# Exploring an antibody interface with a DUF3127 protein

The target is a DUF3127 domain-containing protein from Bacteroidota. The modelled site combines strands bearing aromatic and charged side chains, nearby loops and short helices, and an acidic C-terminal tail.

Target sequence: MAIEITGKLIKKLPLQSGSTPRGEWKKQEFIIETQENYPKKICMSVWGDDGISDIERHSEGDILKLSVNIESREYNQRWYTDVRAWRIEKLSGENTDNSPHYNSQPEHQNSSQISNSENYDSDSEIDDLPF

Starting antibody Fv: VH: EVQLQESGPGLVKPSETLSLTCTVSGFSLSDYKVSWVRQPPGKGLEWLGVMRKGGTAKYNSVFKSRLTISKDNSKNQVSLKLSSVTAADTAVYYCARLADGEPYLDYWGQGTLVTVSS VL: DIVLTQSPDSLAVSLGERATINCRASESVEFPGWLSLHWFQQKPGQPPKLLIYRGSNRASGIPDRFSGSGSRTDFTLTISSLQAEDVAVYYCHQTLYLPRTFGGGTKVEIK

Folding the sequences together gives this model.
């Protein structure tokens, strides 16, 4: 079933992108710190516009529960492991604080506006990648 | 338990609009993408499009001028409309869910036959 | 569009024998580190059922007589010991590029 990891969002890394013969792909990596006695840092990623919008709605310091796919590939006789998030759920954020206006990410509105009713006809839409 | 169920009229007249609804349960449309796939009698599978988590759709370009996919998260419904139908649009229509964070279809509805006939 | 060409169009195999189905893509369906080619089984009157995802991974509940292999443009589905319940049409499916496409299908029958 789904593998879930709980941890604190420490840092969002710069957006990455590249080209394919039929369009572009986008990926954003971010760092999660586990909540155990000896915390560990995990670099995770999301792919495509939906995934990137999902992580952008969250703030550093938030405690997240992430559903992830963990998979390794062999390349040049070395194994590389990816931890790819496909669902992100906020469990709690910083208590208070006054951020009475953290408008940068009003959950419902941003999701609506990002999904925004415009349908793109371009084959370059990045959401066409396997994520 | 994950389930998808297609519903709609089984008979549609030429030049009219085919309209179907996929009702889902056991998962949220805000977390999962749903595709429409059709199969003309005796023929293979044909991908029509996908409804993405954020509410926009992507379409097979062959159908794009006639095809609209939409959803209502609160009703657990994904809708398909195909305008200006002809006999070539006679098929079993399926909705299917993309797997957990993956691009492939893991759960399918039972399908509904739509016949385009005078 | 990515064209998936399956061969053979149909095949008849004796019970307990090996069935081999090929799928060739007109362009690579491999993104670096990702095989985006999947296999489905469809029995008469039923919706398709996922067998193999991402080239070689068996879906939940699929017997280990089903296996997938291949990369880039050339993929194979193998049924190592055909059972009566394996009579079906088998489709390959690519999900790397829009539109997502299916192969034409291979009908497997008991000889």
């Amino acid at each position: 079933m789904a593998i879930e990891i709980t941890g604190k969002l420490i840092k969002k890394l710069p957006l990455q992108s590249g080209s394919t013969p039929r369009g572009e792909w986008k990926k954003q990596e971010f760092i999660i710190e586990t909540q155990e006695n000896y915390p560990k840092k995990i670099c995770m990623s999301v792919w495509g516009d939906d995934g990137i919008s999902d992580i952008e709605r969250h703030s550093e310091g938030d405690i997240l529960k992430l559903s992830v796919n963990i998979e390794s590939r062999e390349y040049n006789q070395r194994w590389y492991t990816d931890v790819r998030a496909w669902r992100i759920e906020k469990l709690s954020g910083e208590n208070t604080d006054n951020s009475p206006h953290y408008n940068s990410q009003p959950e419902h509105q941003n999701s609506s506006q990002i999904s925004n009713s415009e349908n793109y006809d371009s084959d370059s839409e990045i959401d066409d990648l396997p994520f | 338990e994950v389930q998808l169920q297609e519903s709609g009229p089984g008979l549609v007249k030429p030049s009219e609009t085919l309209s179907l609804t996929c009702t889902v349960s056991g998962f949220s449309l805000s977390d999962y993408k749903v595709s429409w796939v059709r199969q003309p009698p005796g023929k293979g599978l044909e991908w029509l499009g996908v409804m993405r988590k954020g509410g926009t759709a992507k379409y097979n370009s062959v159908f794009k001028s006639r095809l609209t996919i939409s959803k209502d998260n609160s009703k657990n419904q994904v809708s398909l409309k195909l305008s200006s139908v002809t006999a070539a649009d006679t098929a079993v229509y399926y909705c299917a869910r993309l797997a957990d964070g993956e691009p492939y279809l893991d759960y399918w509805g039972q399908g509904t036959l739509v016949t385009v006939s005078s | 569009d990515i064209v998936l060409t399956q061969s053979p169009d149909s095949l008849a195999v004796s019970l307990g024998e090996r069935a081999t189905i090929n799928c060739r893509a007109s362009e690579s369906v491999e993104f670096p580190g990702w095989l985006s080619l999947h296999w489905f089984q469809q029995k008469p009157g039923q919706p398709p059922k996922l067998l193999i995802y991402r080239g070689s991974n068996r879906a939940s509940g699929i017997p280990d007589r089903f296996s997938g292999s291949g990369s880039r443009t050339d993929f194979t589905l193998t049924i190592s010991s055909l059972q009566a319940e394996d009579v079906a049409v088998y489709y390959c499916h690519q999900t790397l590029y829009l539109p997502r496409t299916f192969g034409g299908g291979t009908k497997v029958e008991i000889k």

Numbering is sequential along each chain. All structures and binding changes here are computed predictions, not measurements.

## Step 1

Q: Is predicted binding worse or better with heavy-chain Asp100→His plus light-chain Trp34→Tyr and Arg54→Gly?

A: Far worse. In the starting design, Asp100 touches target Asn69 and Trp86, Trp34 rests against target Arg73 and Phe131, and Arg54 forms a salt bridge with target Glu71. The variant cannot be placed reliably, and no single mutation can be blamed. The start remains the running best.

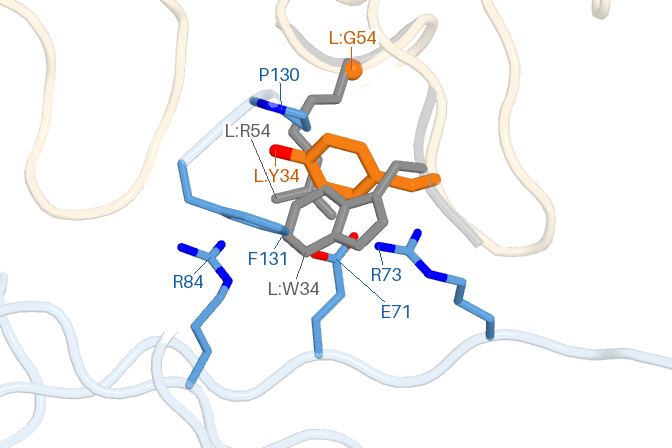
Light-chain Trp34→Tyr and Arg54→Gly overlaid on the earlier pose near target Glu71, Arg73 and Phe131, with old side chains gray, new ones orange and target residues blue. Each close-up shows one of several predicted models, with close polar atoms joined by dashes; the description keeps to bonds found in a majority of the models.

## Step 2

Q: After light-chain Glu27→Leu, is the antibody predicted to bind more or less avidly?

A: Much less avidly, so Glu27 stays. It pairs with target Arg22, a charge that leucine cannot complement. Losing that salt bridge may explain why no convincing complex emerges.

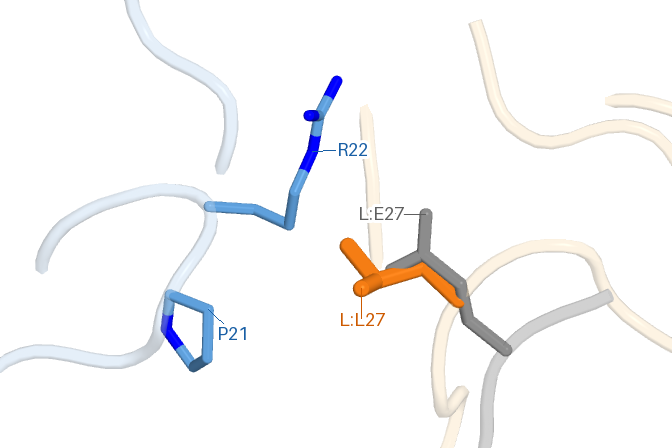
Light-chain Glu27→Leu beside target Pro21 and Arg22.

## Step 3

Q: Does heavy-chain Lys33→Pro compromise recognition of the target?

A: No, predicted recognition improves, and this becomes the running best. Lys33 only grazes target Asp50 and Asp127, and proline makes no lasting contact, so the benefit is probably indirect.

The antibody shifts: the backbone hydrogen bond to target Asp50 passes from heavy-chain Lys53 to Gly54. Light-chain Trp34 trades target Arg73 for Trp47, and light-chain Leu98 reaches target Asp127.

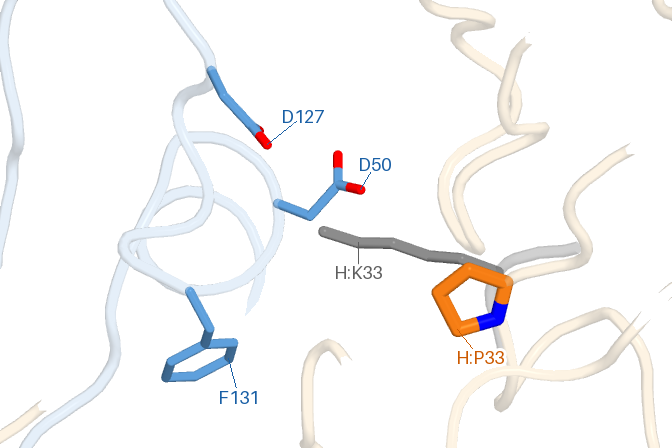
Heavy-chain Lys33→Pro with target Asp50, Asp127 and Phe131.

## Step 4

Q: Is modelled binding worse or better with light-chain Pro32→Phe and Leu98→Phe?

A: Better, and both carry forward. Pro32 only brushes target Arg73, whereas Phe32 hydrogen-bonds to it through the backbone and lies against target Tyr75. Phe98 extends its contact from target Asp127 to Glu125 and Ile126, pairing backbones with Glu125.

As the complex adjusts, light-chain Trp34 exchanges target Arg84 and Pro130 for Arg73 and Asp82. Either mutation could supply the gain.

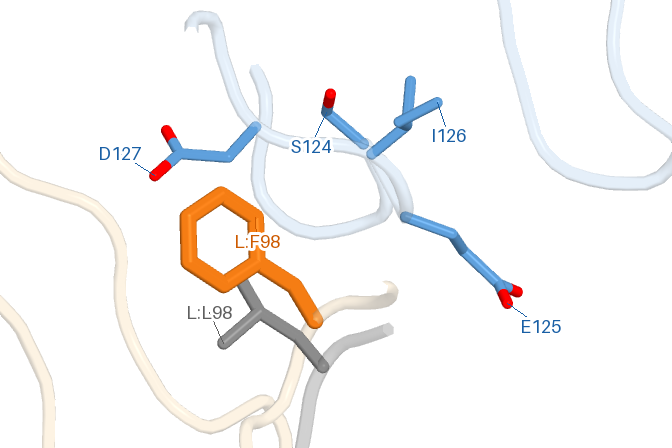
Light-chain Leu98→Phe beside target Glu125, Ile126 and Asp127.

## Step 5

Q: After heavy-chain Pro103→Asn and light-chain Trp34→Tyr, is binding expected to be tighter or weaker?

A: Much weaker, and neither is kept. Both original residues lean on target Phe131, while Trp34 also meets target Trp47, Arg73 and Asp82. More polar replacements may disrupt this packing, but there is no dependable structure to inspect.

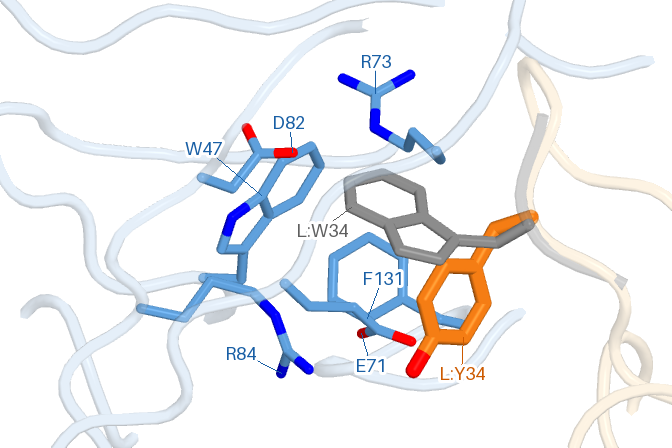
Light-chain Trp34→Tyr overlaid on the earlier pose near target Trp47, Arg73 and Phe131.

## Step 6

Q: Do heavy-chain Arg52→Trp and light-chain Trp34→Tyr compromise recognition?

A: Yes, predicted recognition suffers badly, and the running best stands. Arg52 forms salt bridges with target Asp127 and Asp128, which tryptophan cannot reproduce. With Trp34 changing too, and the variant's placement uncertain, the two effects cannot be separated.

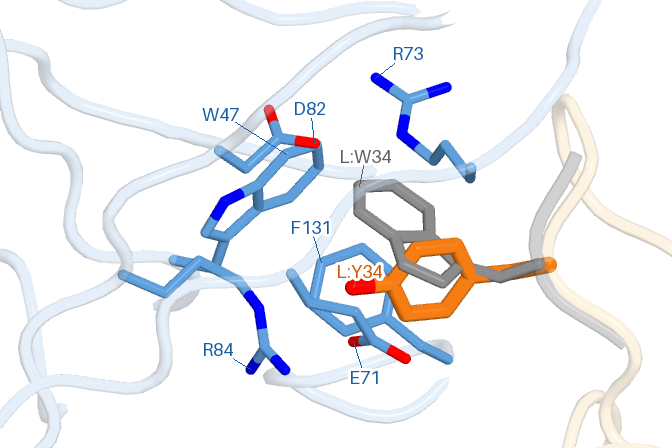
Light-chain Trp34→Tyr superimposed on the earlier pose beside target Glu71, Asp82 and Arg84.

## Step 7

Q: Is predicted binding worse or better with light-chain Trp34→Tyr alone?

A: Far worse, so tryptophan stays. This mutation by itself is enough to lose a well-defined complex. The larger indole ring probably fits the space among target Trp47, Arg73, Asp82 and Phe131 better than tyrosine does.

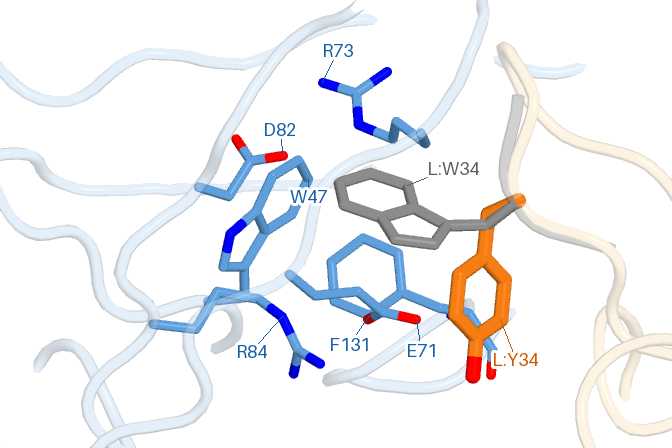
Light-chain Trp34→Tyr on the earlier pose among target Trp47, Arg73, Asp82 and Phe131.

## Step 8

Q: After light-chain Phe32→Met and Trp34→Tyr, does the modelled antibody bind more or less avidly?

A: Less avidly, it seems, and both are dropped. Met32 keeps the backbone bond to target Arg73 but packs against Trp25 instead of Tyr75. Tyr34 touches target Glu71, Arg73 and Phe131 and hydrogen-bonds to Asp82, but lacks tryptophan's contact with Trp47. The decline is milder than with Tyr34 alone, suggesting that flexible methionine partly accommodates it.

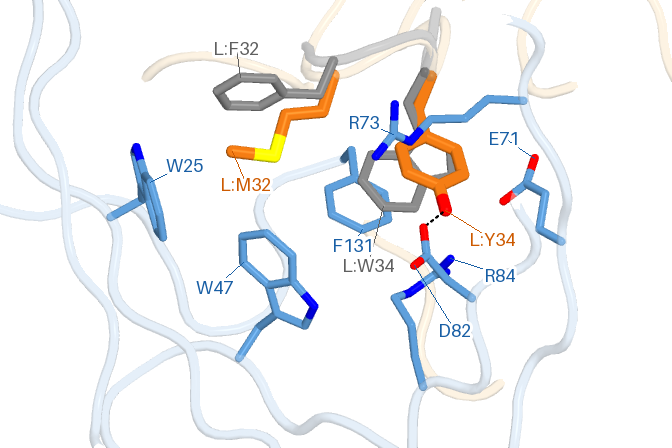
Light-chain Phe32→Met and Trp34→Tyr with target Trp25, Trp47, Arg73 and Asp82.

## Step 9

Q: Does light-chain Tyr97→Arg compromise recognition?

A: Yes, predicted recognition falls sharply, so Tyr97 remains. Tyrosine lies against target Arg22, and arginine would bring two positive charges together. Repulsion is plausible, though the variant yields no trustworthy geometry.

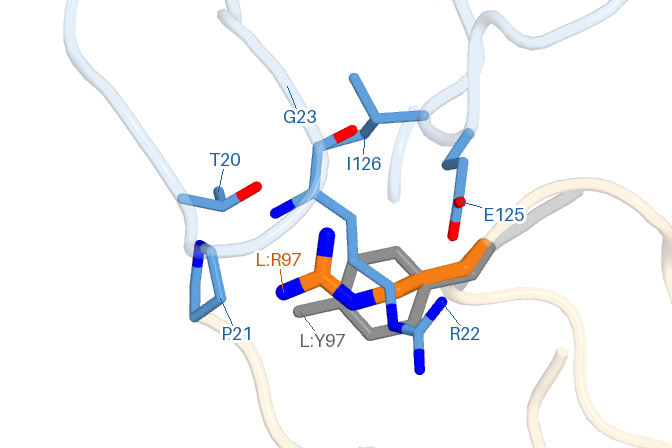
Light-chain Tyr97→Arg overlaid on the earlier pose near target Thr20, Arg22 and Ile126.

## Step 10

Q: Is computed binding worse or better with light-chain Trp34→Glu and Phe98→Ser?

A: Far worse, leaving the running best unchanged. Glutamate replaces a large ring with a negative charge near target Asp82, while serine removes the ring lying along target Glu125 to Asp127. Either could explain why the complex is no longer well defined.

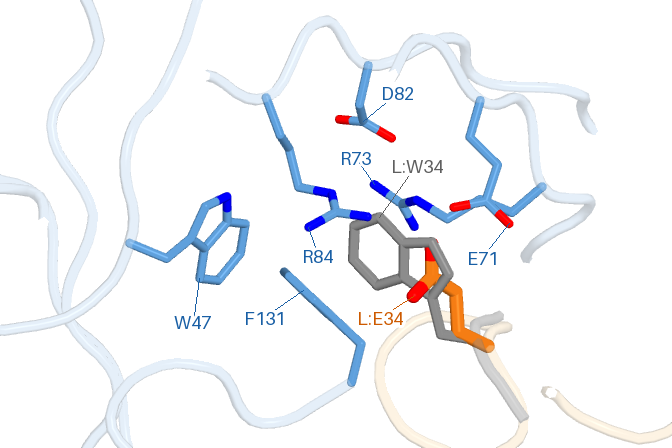
Light-chain Trp34→Glu on the earlier pose near target Trp47, Glu71 and Asp82.

## Step 11

Q: After heavy-chain Asp31→Trp and Lys58→Tyr, is the antibody expected to bind more or less avidly?

A: More avidly, and both join the running best. Trp31 gives up aspartate's salt bridge to target Arg87 but spreads across Asp54, Trp86, Arg87 and Ile88. Lys58 only skims target Asp121 and Ser124, whereas Tyr58 hydrogen-bonds to the backbone of target Ile126 and touches Asp128.

Repositioning also gives heavy-chain Lys53 a salt bridge to target Asp54, and light-chain Trp34 a hydrogen bond to target Glu71. Broader packing may help, but neither mutation is tested alone.

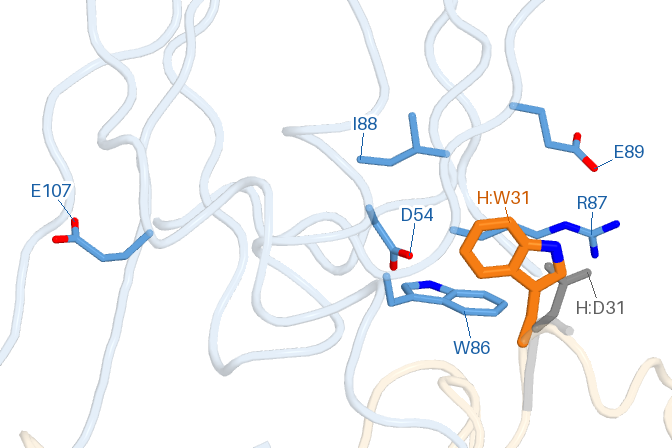
Heavy-chain Asp31→Trp with target Asp54, Trp86, Arg87 and Ile88.

## Step 12

Q: Do heavy-chain Arg52→Asn and light-chain Tyr97→Arg compromise recognition?

A: Yes, the predicted loss is large, and both are discarded. Arg52 pairs with target Asp128, and Tyr97 contacts target Thr20 and Arg22. The variant has no reliable placement. Since Arg97 alone is already damaging in step 9, this says little about Asn52.

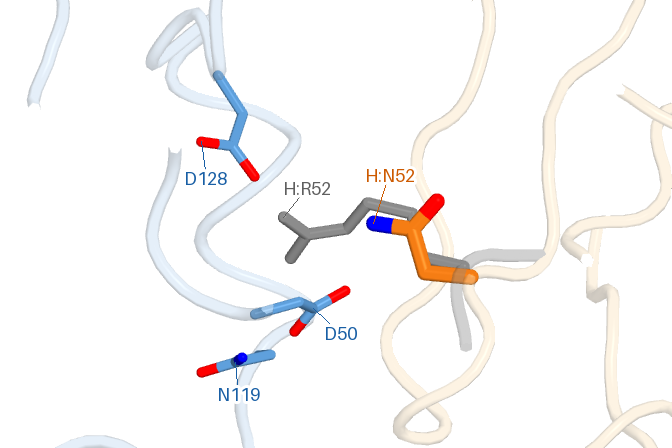
Heavy-chain Arg52→Asn overlaid on the earlier pose near target Asp50, Asn119 and Asp128.

## Step 13

Q: Is predicted binding worse or better with heavy-chain Gly101→Ser?

A: Far worse, so glycine stays. Its backbone hydrogen-bonds to target Arg84. This part of CDR-H3 may need glycine's flexibility or lack room for a side chain, but the variant's structure is too uncertain to tell.

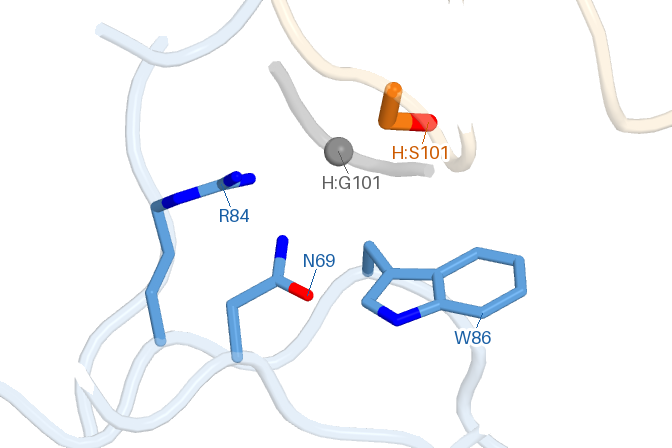
Heavy-chain Gly101→Ser beside target Asn69, Arg84 and Trp86.

## Step 14

Q: After heavy-chain Tyr58→Lys with light-chain Phe32→Tyr and Phe98→Leu, is modelled binding tighter or weaker?

A: Tighter, and all three are kept, two of them restoring starting residues. Lys58 swaps tyrosine's contacts with target Ile126 and Asp128 for a salt bridge to Glu125. Phe32 by now sits against target Trp25; Tyr32 meets target Tyr75 instead, retaining the backbone bond to Arg73. Phe98 at this point only grazes target Asp127, whereas Leu98 packs against target Glu125 and Asp127 and makes backbone hydrogen bonds to Ser124 and Glu125.

In the shifted complex, light-chain Arg54 and Leu96 gain packing, while heavy-chain Gly101 releases target Arg84 and light-chain Tyr97 leaves target Thr20. No single mutation can take the credit.

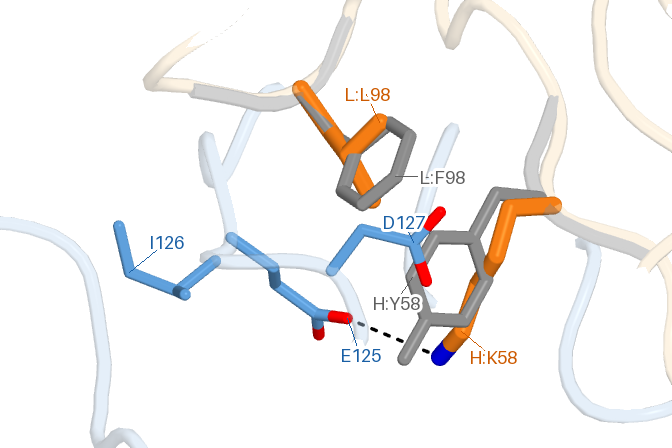
Heavy-chain Tyr58→Lys and light-chain Phe98→Leu near target Glu125, Ile126 and Asp127, with the previous binder overlaid on the new pose.

## The resulting design

Step 14 gives the best design overall, with far better predicted binding than the start. Its net mutations are heavy-chain Asp31→Trp and Lys33→Pro, and light-chain Pro32→Tyr.

Final sequence: VH: EVQLQESGPGLVKPSETLSLTCTVSGFSLSWYPVSWVRQPPGKGLEWLGVMRKGGTAKYNSVFKSRLTISKDNSKNQVSLKLSSVTAADTAVYYCARLADGEPYLDYWGQGTLVTVSS VL: DIVLTQSPDSLAVSLGERATINCRASESVEFYGWLSLHWFQQKPGQPPKLLIYRGSNRASGIPDRFSGSGSRTDFTLTISSLQAEDVAVYYCHQTLYLPRTFGGGTKVEIK

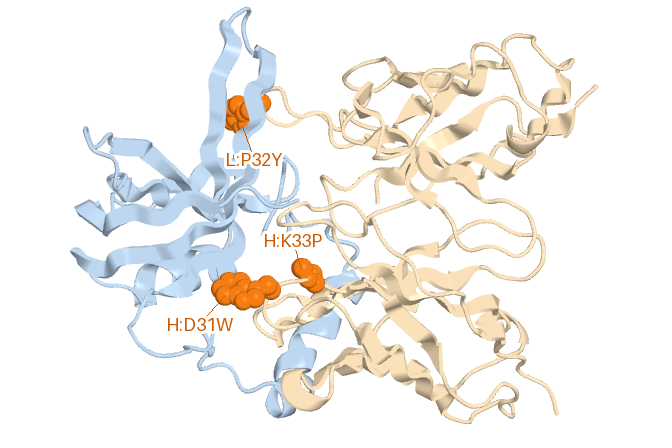
The final complex, with the target pale blue, the binder pale orange and side chains that differ from the start as orange spheres.

## What this target wants

The predictions favor aromatic side chains against the target's strands. Light-chain Trp34, between target Trp47 and Phe131, has the clearest support. Light-chain Phe31 packs nearby but is never varied. Heavy-chain Trp31 and an aromatic at light-chain position 32 accompany gains, though only alongside other mutations. Proline at heavy-chain position 33 appears to help indirectly.

They also favor complementary charge. Target Arg22 is best served by acidic Glu27 and aromatic Tyr97 on the light chain. The acidic tail pairs with heavy-chain Arg52 and Lys58 and light-chain Arg100, and accepts leucine or phenylalanine at light-chain position 98.

The predictions argue against shrinking light-chain Trp34, replacing light-chain Glu27 with a hydrophobic residue, placing positive charge beside target Arg22, or adding even a small side chain at heavy-chain Gly101.